User: The target is a bacterial ABC transporter domain-containing protein.

Target sequence: MPVAMKAFALPSVERGEQALSLIQFVGVSKSFTVKGVAKQASHGINLSINQGEVVTVVGPSGCGKSTLLNMVAGLFAPTEGQVVYNGKAVCGVNGRTGYMTQSDHLLPWRDVVGNIAVPLEIQGMAKAERRVRIQELIQLVGLEGFEKSYPSQLSGGMRKRAALARLLAYDPETLLMDEPFAALDAQLRMRMQTELIRLSRRLNKTVIFVTHDLDEAVALGDRCLIFAGRPGTIVKDVQIPLGGERNILQLRKDPRYHQLCGDLWDFMTPSLNDAAKDNQA

Starting minibinder: MSEEVKETLRSIYKILSKKFPEIAEYFKDRVEKVEDDDDDDDDDDEEVREANRDLVVEFLNFVSALKQ

Structure prediction before any mutation:
Amino acid sequence: MPVAMKAFALPSVERGEQALSLIQFVGVSKSFTVKGVAKQASHGINLSINQGEVVTVVGPSGCGKSTLLNMVAGLFAPTEGQVVYNGKAVCGVNGRTGYMTQSDHLLPWRDVVGNIAVPLEIQGMAKAERRVRIQELIQLVGLEGFEKSYPSQLSGGMRKRAALARLLAYDPETLLMDEPFAALDAQLRMRMQTELIRLSRRLNKTVIFVTHDLDEAVALGDRCLIFAGRPGTIVKDVQIPLGGERNILQLRKDPRYHQLCGDLWDFMTPSLNDAAKDNQA
Amino acid sequence: MSEEVKETLRSIYKILSKKFPEIAEYFKDRVEKVEDDDDDDDDDDEEVREANRDLVVEFLNFVSALKQ
Repeated sequence: MPVAMKAFALPSVERGEQALSLIQFVGVSKSFTVKGVAKQASHGINLSINQGEVVTVVGPSGCGKSTLLNMVAGLFAPTEGQVVYNGKAVCGVNGRTGYMTQSDHLLPWRDVVGNIAVPLEIQGMAKAERRVRIQELIQLVGLEGFEKSYPSQLSGGMRKRAALARLLAYDPETLLMDEPFAALDAQLRMRMQTELIRLSRRLNKTVIFVTHDLDEAVALGDRCLIFAGRPGTIVKDVQIPLGGERNILQLRKDPRYHQLCGDLWDFMTPSLNDAAKDNQA
Repeated sequence: MSEEVKETLRSIYKILSKKFPEIAEYFKDRVEKVEDDDDDDDDDDEEVREANRDLVVEFLNFVSALKQ
């Protein structure tokens, strides 16, 4: 048989690995009904993500990337198929996830400690225990010395670190990231990327990271999923063999990184053109 | 916003109002705006995007903490 039969489908010998996947999309499609008209956002999604993987997702605006994250989080169910998390279909809010977008929504009347404390207060954690946990999180995200700062006193990068610490406070297994660094300048974005990879590896987190930036997707991901079309679907699943404990700053010197970015750009050029034509139609 | 997302938001807000009224009060006006949006209004393709999605995501994280 031709080697092409090995593309996306996993053979039966790997059935045990699929049974051990943390997140599975099984024949998933999603449509929304607005003003009585159904609009399909995505279709034909089949995907398995192992615990501890960092999976990046790229594609044109409006092609269903955020819809993927929303279904893992349990914001809504798929129209067809199912999303399976740790062997169970996702039904309602998925408490094993933490979700970060471009906005941080820090509570302006609370300082850094007070913001990180919110999820722990929700859990009913005792005050003395909260203080220990919060201090660990402050050290983890590099906010020592800013414990009593309010959000208006923080730089954009420090706000992102505080939001990340708040998210990590309840120890989610899976981090869902939707363009979380898009508003940051290039230097600050690179530092946040480095911190995210360091933290996710250290804490053994699974990450799904949506971005429009192909360089970011290659820098962060163990795999990069390329979405395209209207409705959106996965058109490619690219392995990124740059190592799990990578240093984002050192990747700038790595010829393999630049080759992978170039290859991804070459593949994406027709897809980006097709999406632009669809938007103009 | 789809009715599914509105139903999820209602459920989350009810929980948050009982457990953390300070936070629920801070978001009250934004929740009321989302509840008042009619599918008969303007732009249906952006309902799950930007500002409305950010509100729902913040509430999701708070409820996820409770479920842990």

All structures and substitution effects here come from computational prediction, not measurement.

What do E4→K and I23→V do to the binder?

Reply: Predicted binding is reduced. E4 forms a salt bridge with target K30 and rests against F76, while lysine keeps no stable contact, plausibly because like charges repel. Position 23 only grazes the target with either side chain. Neither substitution is isolated, and the starting design remains the reference.

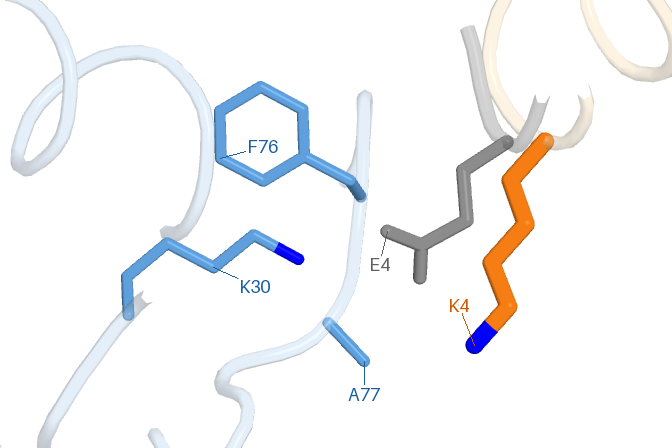
E4→K near target K30, F76 and A77, with the old side chain gray, the new one orange and target residues blue. Dashes in these pictures mark polar contacts in a single prediction; only those that persist from model to model count as bonds in the text.

User: What about I12→A with D54→E?

Reply: This variant is a better predicted binder. In helix 1, alanine gives up I12's contact with target V93. In helix 3, E54 retains aspartate's hydrogen bond to target S103 and contact with H105. The longer acid may fit this polar loop more comfortably, but the contacts show no clear cause. Both substitutions enter the reference.

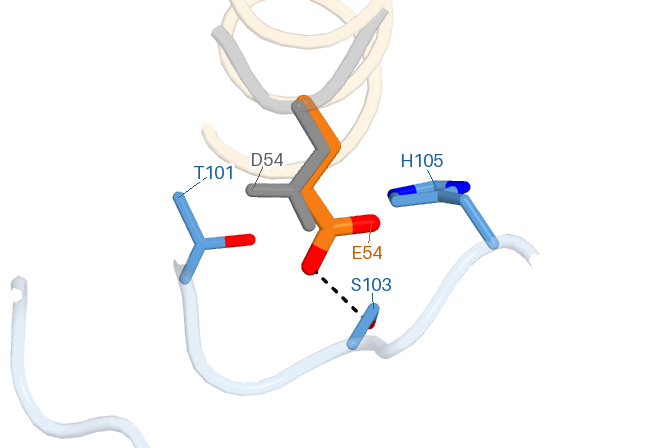
D54→E beside target T101, S103 and H105.

User: And R53→H, next door?

Reply: Predicted binding improves, so H53 is carried forward. Arginine hydrogen-bonds to target Y99 and forms a salt bridge with D178. Histidine loses that bridge but both packs against and hydrogen-bonds to target N70 and Y99. A compact polar ring seems to suit this spot better than a long cation.

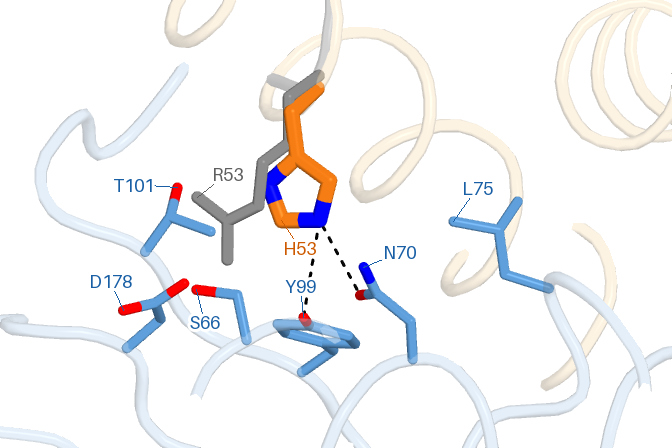
R53→H among target S66, N70, L75, Y99, T101 and D178.

User: How does V57→L fare?

Reply: It gives a poorer predicted binder and is dropped. Valine, in helix 3, touches target Y99 and T101. Leucine reaches only Y99, and binder H53 loses its packing on target N70 and Y99, suggesting that the extra bulk disturbs its neighbor.

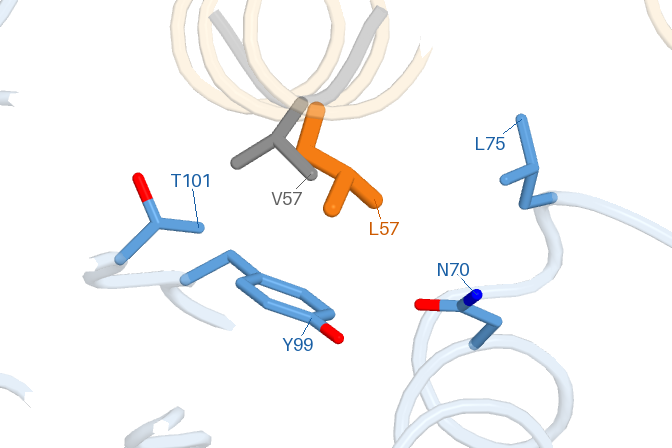
V57→L with target N70, L75, Y99 and T101.

User: What happens with E54→L and L60→A?

Reply: Predicted binding falls sharply, and the reference stands. L54 still lies against target T101, S103 and H105, but cannot make glutamate's hydrogen bonds to S103. Further along helix 3, A60 keeps target V93 but loses L75. Either the polar or the hydrophobic loss could be responsible.

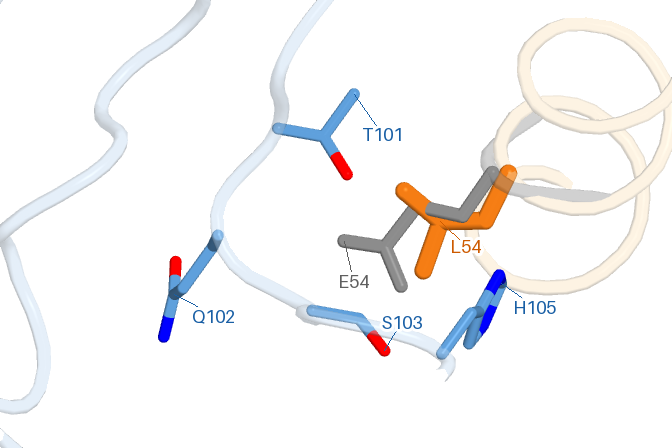
E54→L beside target T101, Q102, S103 and H105.

User: What about S64→L with A65→L, near the end of helix 3?

Reply: The result is a much poorer predicted binder, so neither is kept. Serine hydrogen-bonds to the backbone of target N94 and touches G95 and Y170; L64 contacts only V93 and G95. L65 retains alanine's packing on target P119, I122 and Y170, but the backbone hydrogen bond to Q123 gives way to simple contact. The leucines may crowd a closely fitting surface.

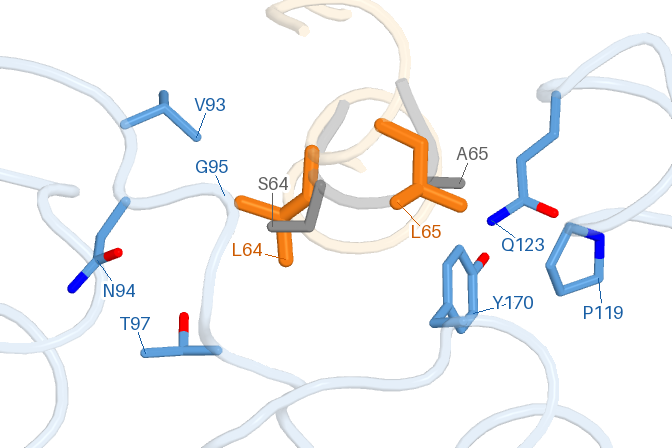
S64→L and A65→L among target V93, N94, G95, P119, Q123 and Y170.

User: And S64→L paired with Q68→Y?

Reply: Predicted binding is greatly reduced, leaving the reference as it is. At the binder's C-terminus, glutamine only brushes target G95, whereas tyrosine hydrogen-bonds to its backbone and touches Q123. L64 again lacks serine's bond to target N94. S64→L is common to this variant and the previous one, making it a suspect, though it is not tested alone.

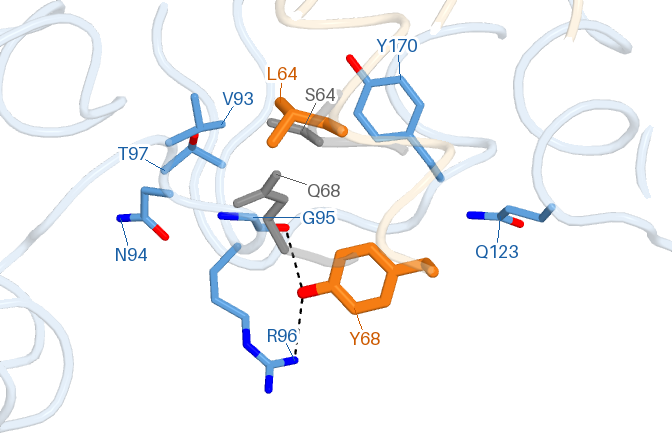
S64→L and Q68→Y near target V93, N94, G95, Q123 and Y170.

User: What does E58→R do?

Reply: It makes a far poorer predicted binder, so E58 stays. This helix 3 glutamate leans on target H105 and forms a salt bridge with R166. Arginine hydrogen-bonds to H105 but forfeits the bridge, and a positive charge facing R166 is probably unfavorable.

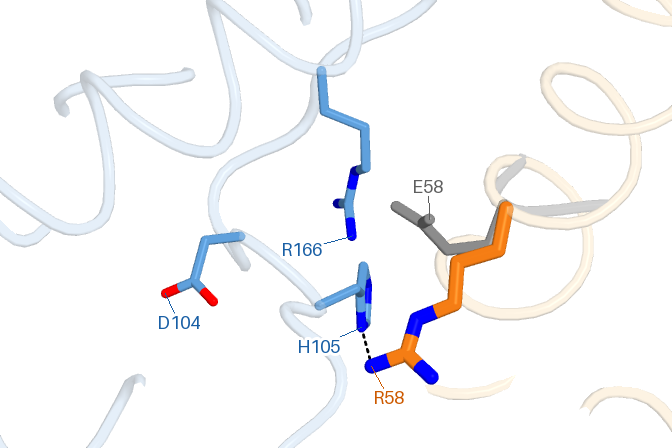
E58→R with target D104, H105 and R166.

User: How about T8→V with Q68→R?

Reply: Predicted binding is improved, and both join the reference. In helix 1, valine keeps threonine's packing on target L75 without the hydrogen bond to its backbone. Where Q68 hardly engages, R68 lies against target R96 and Y170, forms a salt bridge with D171 and hydrogen-bonds to its backbone. These gains may outweigh the nearby positive charge of R96, although V8 could also contribute.

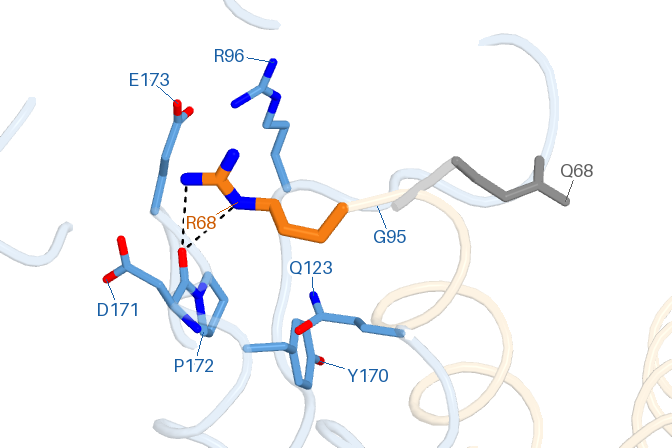
Q68→R near target G95, R96, Y170 and D171, with the old binder laid onto the new pose.

User: What is the effect of Y26→D in helix 2?

Reply: Predicted binding drops steeply, and tyrosine is retained. Its ring spans target L107, P108 and W109, while aspartate touches only W109. A short, charged side chain is likely a poor cover for this hydrophobic loop.

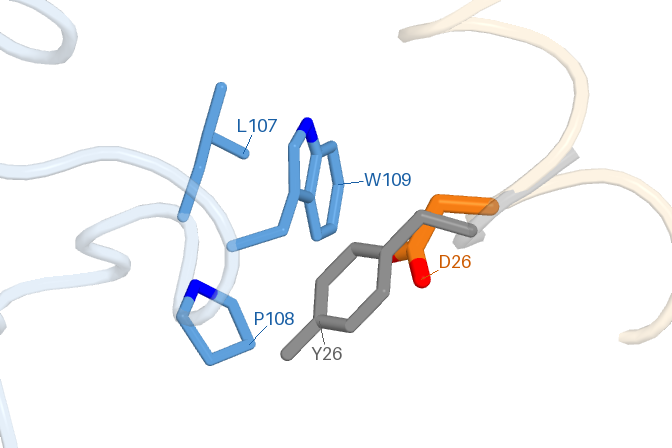
Y26→D against target L107, P108 and W109.

User: And V56→M with L60→F?

Reply: That variant is a poorer predicted binder and is set aside. M56 touches target L75, just as valine does. F60 adds target L75 and T97 to leucine's contacts with A73, V93 and Y99. However, binder H53 loses its hydrogen bond to target N70 and its packing on Y99, so the added bulk at either position may shift helix 3.

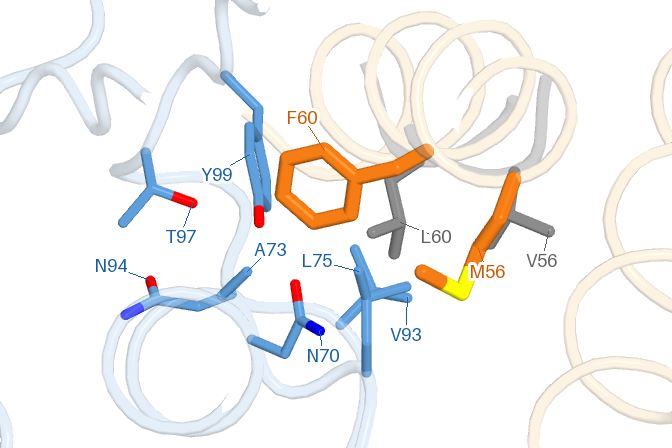
L60→F and V56→M among target N70, A73, L75, V93, T97 and Y99.

User: What does A65→L do alone?

Reply: It reduces predicted binding, so alanine stays. Leucine adds packing on target I122 and Q123 to alanine's contacts with P119 and Y170, but the backbone hydrogen bond to Q123 disappears. Binder N61 also loses its hydrogen bond to target Y170. A small side chain probably lets the helix sit closer.

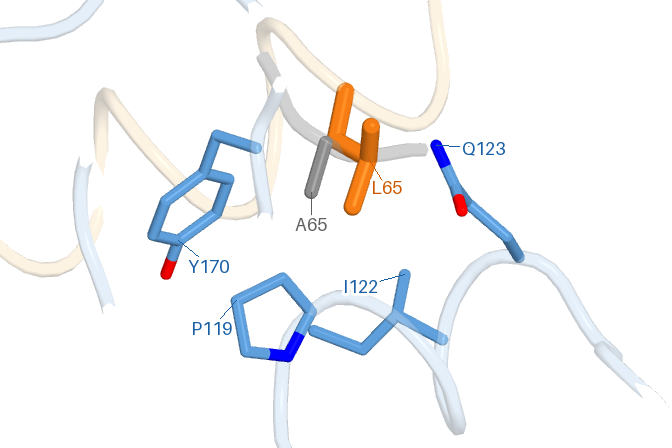
A65→L with target P119, I122, Q123 and Y170.

User: And A65→L together with S64→A?

Reply: This is also a poorer predicted binder than the reference, and it is not kept. A64 touches target G95 but loses serine's hydrogen bond to N94 and contact with Y170. With L65, the binder again lacks its hydrogen bonds to target Q123 and Y170. Since A65→L is unfavorable alone, the cost of removing serine's hydroxyl remains unclear.

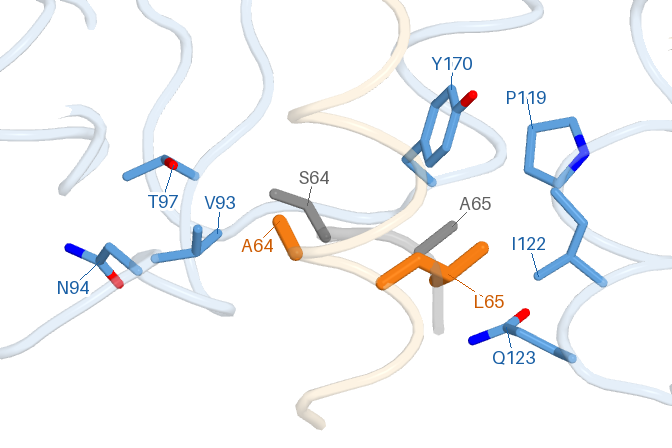
A65→L and S64→A near target N94, P119, I122, Q123 and Y170.

User: What about F27→V?

Reply: Predicted binding is strongly reduced, so F27 remains. Its ring, in helix 2, rests on target L107, which valine seems too short to reach. Binder V5 also loses target F76, so phenylalanine may help position the binder's helices too.

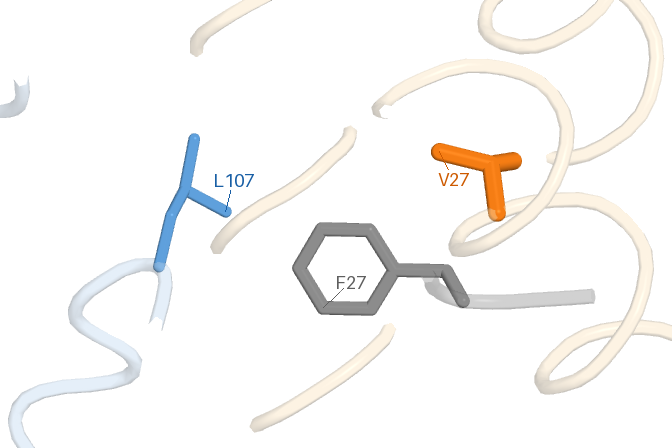
F27→V beside target L107.

User: Which design is best overall, and what does this target want?

Reply: The best carries T8→V, I12→A, R53→H, D54→E and Q68→R. It is a far better predicted binder than the start, with a confidently modelled interface.

Final sequence: MSEEVKEVLRSAYKILSKKFPEIAEYFKDRVEKVEDDDDDDDDDDEEVREANHELVVEFLNFVSALKR

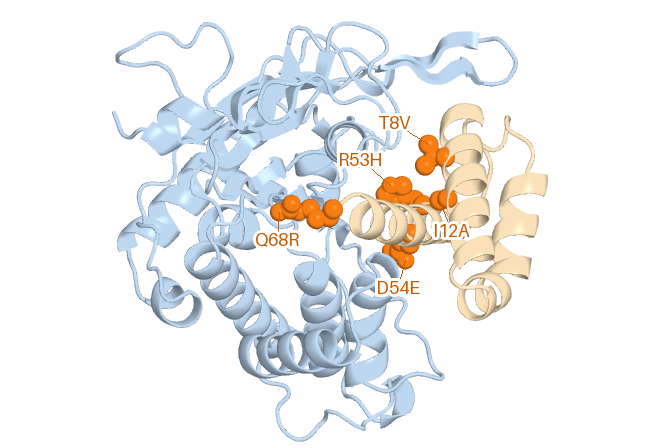
The final complex, with the target pale blue, the binder pale orange and side chains that differ from the start as orange spheres.

The predictions favor a closely fitting helix 3, with histidine at binder position 53 against target N70 and Y99, valine at 57, an acid at 58 facing target R166, and alanine at 65. From helix 2, they favor aromatic rings at 26 and 27 over the target's L107 loop.

With less certainty, because the evidence comes from paired substitutions, they favor binder E4 near target K30, E54 bonding to target S103, leucine at 60, serine at 64 against the target's N94 backbone, and R68 reaching target D171.

They disfavor a positive charge at binder position 58 and probably 4, trading the rings at 26 and 27 for small side chains, and leucine at 57, 65 and probably 64. Extra bulk along helix 3 can add contacts yet reduce predicted binding.